Side-chain replacements in a minibinder against an HD domain-containing protein

The starting design is a 64-residue helical minibinder, modelled against an HD domain-containing protein from Eubacteriales. All structures and binding outcomes here are computational predictions, and none has been measured.

Target sequence: MERIQKIIGHAKWKQSMECIRRAEITRQFCCHGTEHLMDVARLSYIEVLEHGLPIPKELLYAAALLHDIGRGAEYETGIPHEQAGPEIAEKILKDCEFSPGECEEILNAIRGHRRRETGLRQDLAGVLYRADKASRMCWDCGARRDCNWPEERKNKIITV

Starting binder sequence: SLDERARELARRKEFADHNAEDAEDEEYQEIREQYAALVKYMKANPEGVSEEVRRLFLGVFPPN

Co-folded model of the target and the binder:
Amino acid sequence: MERIQKIIGHAKWKQSMECIRRAEITRQFCCHGTEHLMDVARLSYIEVLEHGLPIPKELLYAAALLHDIGRGAEYETGIPHEQAGPEIAEKILKDCEFSPGECEEILNAIRGHRRRETGLRQDLAGVLYRADKASRMCWDCGARRDCNWPEERKNKIITV
Amino acid sequence: SLDERARELARRKEFADHNAEDAEDEEYQEIREQYAALVKYMKANPEGVSEEVRRLFLGVFPPN
Repeated sequence: MERIQKIIGHAKWKQSMECIRRAEITRQFCCHGTEHLMDVARLSYIEVLEHGLPIPKELLYAAALLHDIGRGAEYETGIPHEQAGPEIAEKILKDCEFSPGECEEILNAIRGHRRRETGLRQDLAGVLYRADKASRMCWDCGARRDCNWPEERKNKIITV
Repeated sequence: SLDERARELARRKEFADHNAEDAEDEEYQEIREQYAALVKYMKANPEGVSEEVRRLFLGVFPPN
């Protein structure tokens, strides 16, 4: 996946990820570093393979690697990350030679990943949303007691 | 005080970011609005921000 290597080598991606790492040094709950992004990417691809969804692997990985990119801007300026992120992601995607159609599909997934109804969709946005929620390892989480995520929605068992 | 408000809001924002079901949740949006207002105030008035608060807002105040 050549274009994925271009994303992680992009100056804006690196700058945003460093800001996120710095801002999350004191965070008690799930962080949004590279490990999280790769978990989301792999969980997304597992779902696509298991259910035979017609979604290209490279789009899954690009969406996963970019979906939290706006958090750096949120920590720096307070603008919500799902609002700030699409502009940052669009610049990166264009610089990494994604087509206009590919960009729009990825940006729609990023815009929608914080809306519950997105989780019902069978497209890139739906897969991204479900993978993001599934990435929480609640069965091994040291902060689980203090976590206010409803118990019925916590990932209490390994399914993937 | 600014310090007390900043500490409380940093914790509330972290908790809400982690536990919010939907970006359009009214309680979550209220916390985000307060957080954004605090960040804007601190950027405009950096001299009044203590070292303790700066360490809680490393996105606004990167270390040198």

The binder's first helix lies against target loop residues R27 to C30 and C147 to W149, and the acidic loop after it meets target R114, R115 and R153. The second helix contacts the target between E74 and E82, while the C-terminal tail rests on target R22. Each variant is made from the current lead, initially the starting design, and is compared with it. Replacements always refer to binder positions.

The first variant, L58Y, changes a tail leucine that packs against target R22 and hydrogen-bonds to it through the backbone. It scores level with the current lead and is not kept. The tyrosine preserves both interactions and also reaches target I25, so there seems to be room for a ring but little benefit from it.

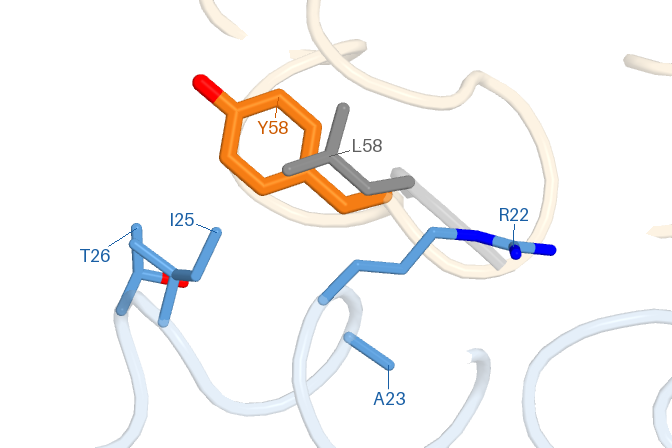
L58Y beside target R22, A23, I25 and T26, with the old side chain in gray, the new one in orange and target residues in blue. In every panel, a dashed line is a polar contact in that particular model; the text goes by what most predictions agree on, which may be fewer bonds.

H18D and G59H are made together. Binder H18 packs against target F29, C30, R136 and C147, whereas G59 only grazes the surface around target R22 and Y75. The pair scores below the current lead, and the binder can no longer be placed reliably. Losing the histidine's packing or crowding the tail could each be responsible.

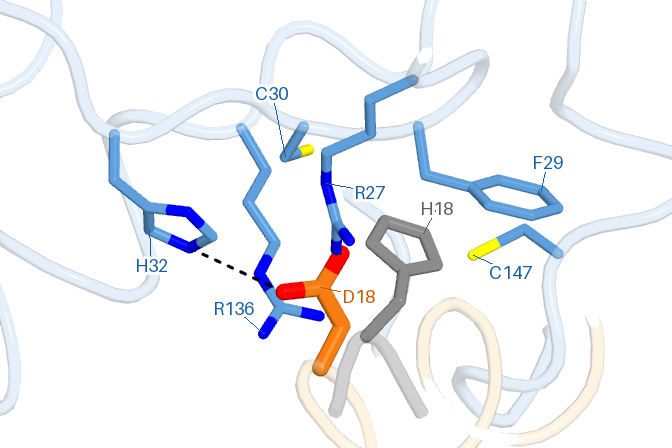
H18D among target R27, F29, C30, R136 and C147.

L58E puts an acid in place of the leucine resting on target R22. This variant scores below the current lead, and its position on the target is uncertain. Glutamate might seem a natural partner for arginine, but without a dependable model the drop remains unexplained.

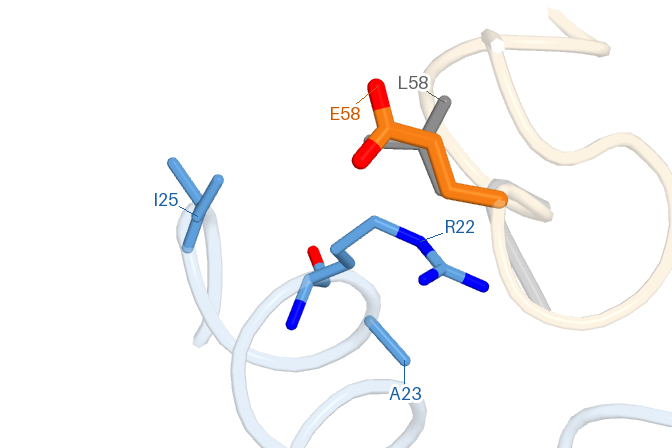
L58E near target R22, A23 and I25.

E14K is combined with R55K. Binder E14 packs against target R27 and F29 and hydrogen-bonds to the backbone of Q28 and F29, while R55 just brushes target T26. The result scores below the current lead. K14 keeps the packing but loses the hydrogen bonds, and K55 has no stable partner. Lysine cannot accept bonds from backbone amides as a carboxylate can, which is a plausible cause, although the two replacements are not separated.

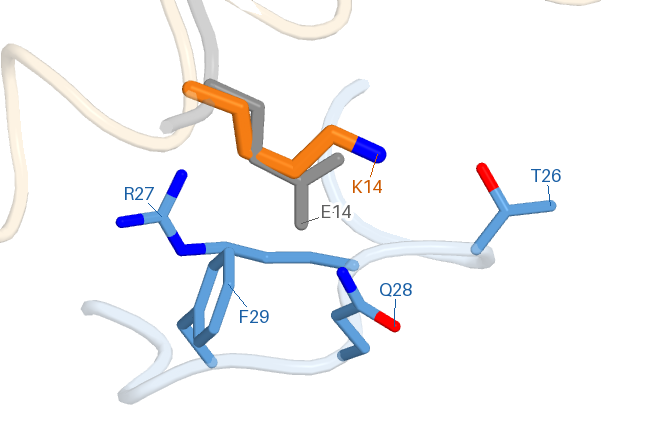
E14K against target T26, R27, Q28 and F29.

K13F replaces a first-helix lysine that forms a salt bridge with target E74. It scores far above the current lead and takes its place. The phenylalanine packs against E74, while binder D17 is no longer close to that acid and gains salt bridges with target R27 and R71. Binder H18 loses some contact, but F15 gains a backbone hydrogen bond to target N148. The predicted improvement may come largely from the helix settling so that D17 finds better partners.

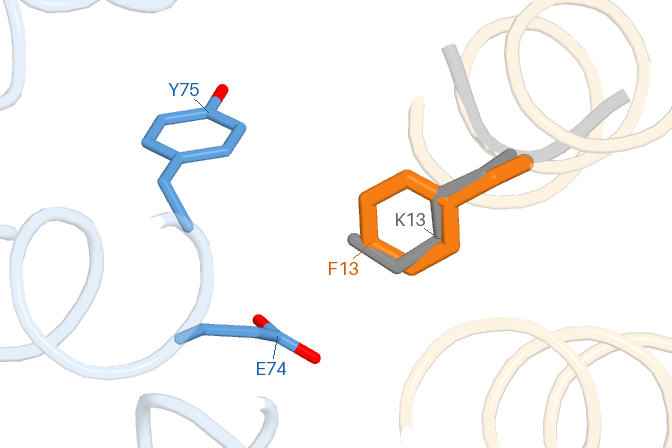
K13F beside target E74 and Y75.

F15R and L58Q are applied together. In the current lead, binder F15 packs on target F29 and has its backbone bond to N148, and L58 contacts target R22 and I25. Scoring above the current lead, this variant becomes the new one, with F13 retained. R15 preserves the earlier contacts and adds packing on target N148 and a hydrogen bond to the backbone of D146. Q58 keeps the interactions with R22. Arginine's combination of a long stem and a polar tip may suit this loop, but neither replacement can be credited alone.

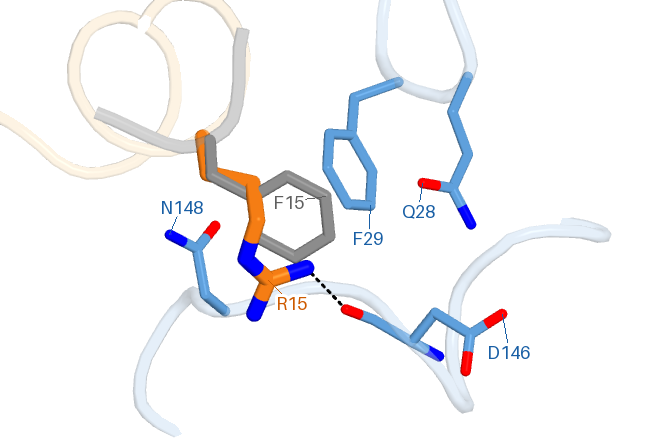
F15R near target Q28, F29, D146 and N148.

E51P alters a third-helix glutamate with no consistent target contact. The variant scores about the same as the current lead and is set aside. The proline also stays off the interface, which probably explains the lack of effect.

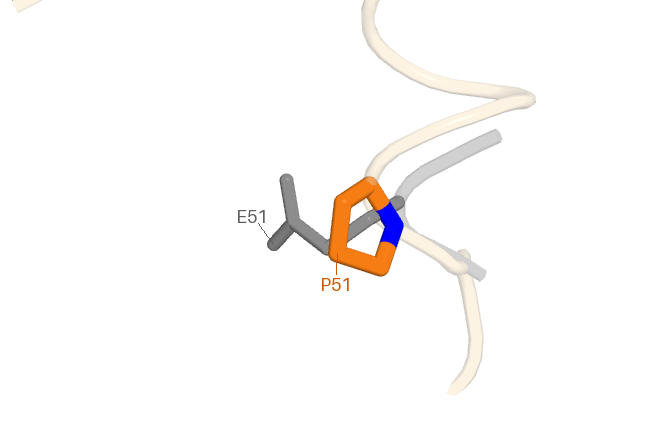
E51P, with no target residue close enough to be drawn.

E21D shortens a loop glutamate that, in the current lead, forms salt bridges with target R116 and R153. It scores neither above nor below the current lead, which stays. The aspartate keeps those bridges and adds one to target K133 and a hydrogen bond to Y129. However, binder N19 loses a hydrogen bond to target R153, and binder D22 loses contacts with R115 and R116. The gains and losses appear to cancel.

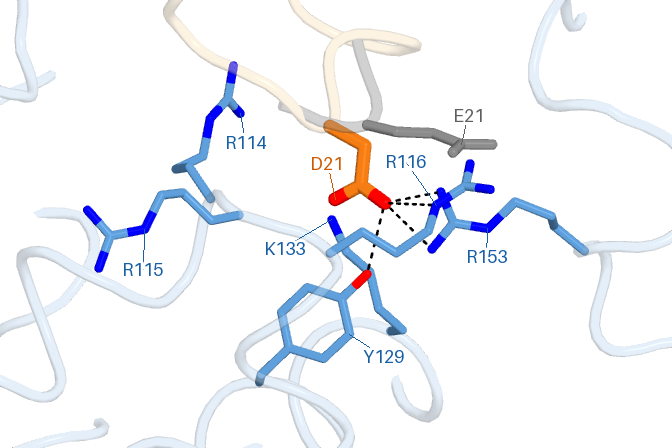
E21D among target R114, R115, R116, Y129, K133 and R153.

E14L replaces the glutamate that now packs along target R27, Q28 and F29 and bonds to the backbone of the latter two. This variant scores far below the current lead. Leucine still touches R27 and F29 but cannot make the hydrogen bonds, and binder D17 again lies near the like charge of target E74. Nonpolar packing seems a poor substitute for satisfying the loop's backbone.

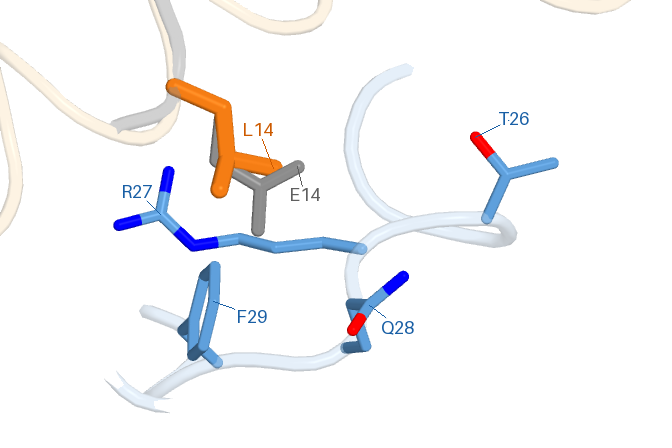
E14L against target T26, R27, Q28 and F29.

E21D is next paired with R32K. Binder E21 bridges to target R116 and R153, while R32, in the second helix, bridges to target E74 and E82, packs on P80 and hydrogen-bonds to H81. The pair scores on a par with the current lead and is not adopted. D21 makes the same exchange as before, and K32 keeps the salt bridges but gives up P80 and H81. Positive charge may therefore be the main requirement at position 32.

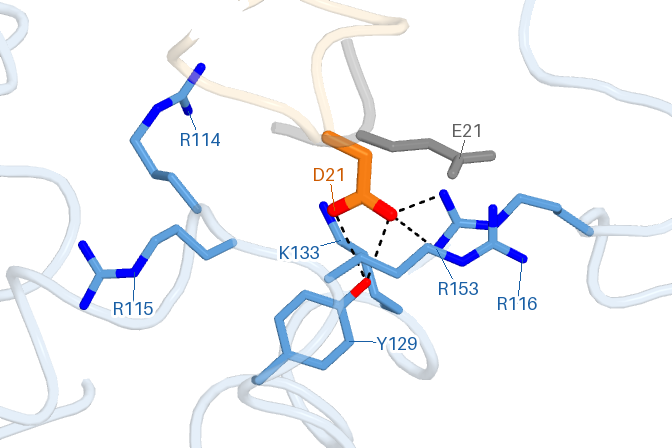
E21D in the variant with R32K, near target R114, R116, Y129, K133 and R153.

E14A trims away most of the side chain that lies along target R27 to F29 and bonds to their loop's backbone. The design scores below the current lead. Alanine touches only F29, and binder R15 loses its contacts with target N148 while gaining a salt bridge with D146. The missing hydrogen bonds are again the likely cost, though the contacts do not make clear why leucine fares worse.

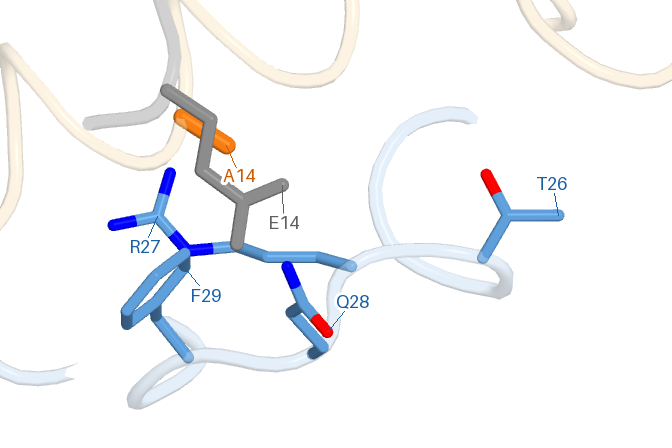
E14A beside target T26, R27, Q28 and F29.

P62Y changes a tail proline that packs on target R22. It scores below the current lead. Despite its size, the tyrosine hardly reaches R22, and binder Q58 loses its backbone hydrogen bond to that residue. The proline's rigidity may help hold the tail in position.

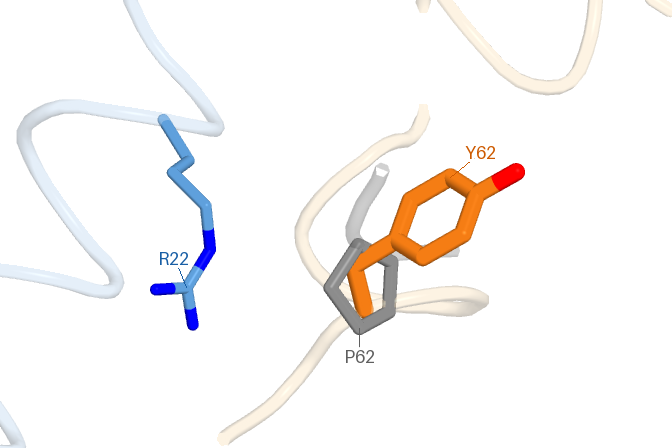
P62Y near target R22.

F13K and E14D together restore the original lysine in place of the ring on target E74 and shorten the acid bonded to the backbone of target Q28 and F29. The combination scores far below the current lead. K13 regains its salt bridge, but binder D17 loses its bridges to target R27 and R71. D14 pairs with R27 and still bonds to Q28, though no longer to F29. Undoing the earlier gain at position 13 could account for much of the drop, so the effect of D14 itself is uncertain.

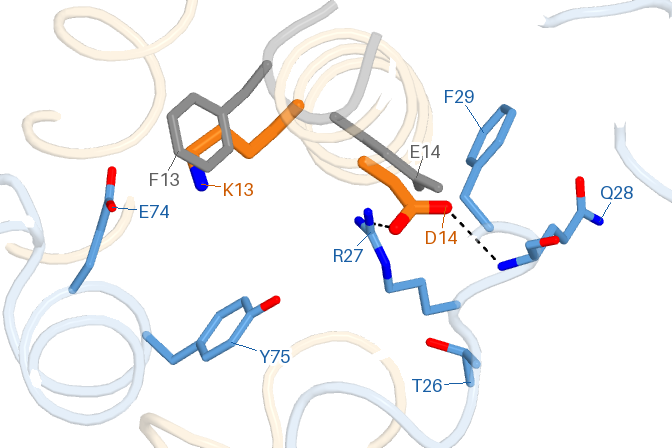
E14D and F13K with target R27, Q28, F29, E74 and Y75.

Another variant combines E21D with R55K, changing the acid paired with target R116 and R153 and the arginine at the edge of target T26. It scores much like the current lead and is not carried forward. D21 here engages target Y129, K133 and R153 but not R116, and K55 remains marginal. This basic patch appears to accept either acid. The tolerance of R55K also points to E14K as the cause of the earlier decline.

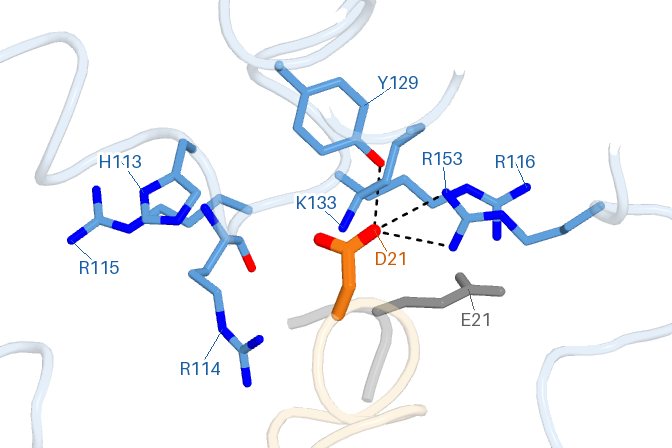
E21D in the variant with R55K, near target R116, Y129, K133 and R153.

E14I and N19V introduce branched nonpolar residues into the first helix. Binder E14 bonds to the backbone of target Q28 and F29, while N19 packs on target N148 and hydrogen-bonds to R153. This pair scores below the current lead. I14 retains only packing on target R27, and V19 packs on N148 and W149 without bonding to R153. The other results at position 14 make isoleucine the likelier cause, but valine's contribution is unknown.

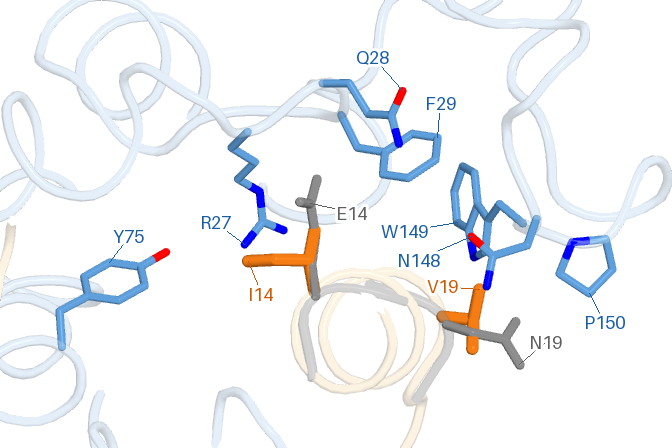
E14I and N19V with target R27, Q28, F29, N148, W149 and P150.

Q58P replaces the tail glutamine that packs on target R22 and bonds to it through the backbone. The variant scores below the current lead. The proline lies against target A23 and T26 instead, and binder L56 loses its packing on T26. Its restricted backbone probably draws this part of the tail away from R22.

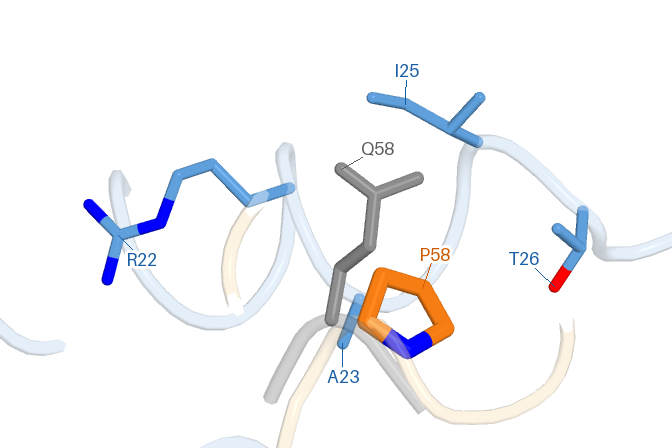
Q58P near target R22, A23, I25 and T26.

N19A reduces the asparagine that packs on target N148 and hydrogen-bonds to R153. It scores above the current lead and replaces it. Alanine keeps the packing and loses the bonds to R153, so the contacts alone do not explain the gain. One possibility is that alanine, which favors helices more than asparagine does, steadies the end of the first helix.

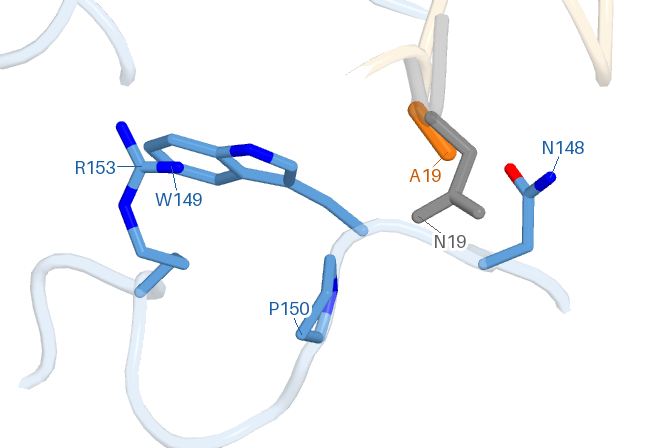
N19A beside target N148, W149, P150 and R153.

This last variant is the best overall. It carries K13F, F15R, N19A and L58Q, scores far above the starting design, and has a confidently predicted interface.

Final binder sequence: SLDERARELARRFERADHAAEDAEDEEYQEIREQYAALVKYMKANPEGVSEEVRRLFQGVFPPN

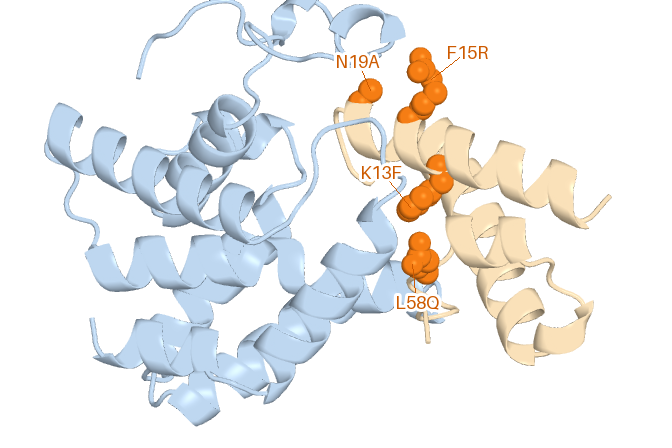
The final complex, with the target in pale blue, the binder in pale orange and the side chains that differ from the start as orange spheres.

For this target, the predictions favor a binder anchored by its first helix. They prefer phenylalanine to lysine at position 13, against target E74, and glutamate at 14, where it can bond to the backbone of target Q28 and F29. Alanine is preferred to asparagine at 19, beside target N148. Arginine at 15 and glutamine at 58 are supported as a pair. Binder D17, bridging to target R27, R71 and R114, and H18, packed among target F29, C30 and C147, are also central to the modelled interface, although neither was replaced on its own.

Elsewhere, the predictions accept either acid at 21, facing the basic patch around target R153, and either arginine or lysine at 32, facing target E74 and E82. They favor a tail that stays on target R22, with proline at 62 and an uncharged residue such as glutamine, leucine or tyrosine at 58. They argue against nonpolar or positive residues at 14, glutamate or proline at 58, tyrosine at 62, and the combination of H18D and G59H.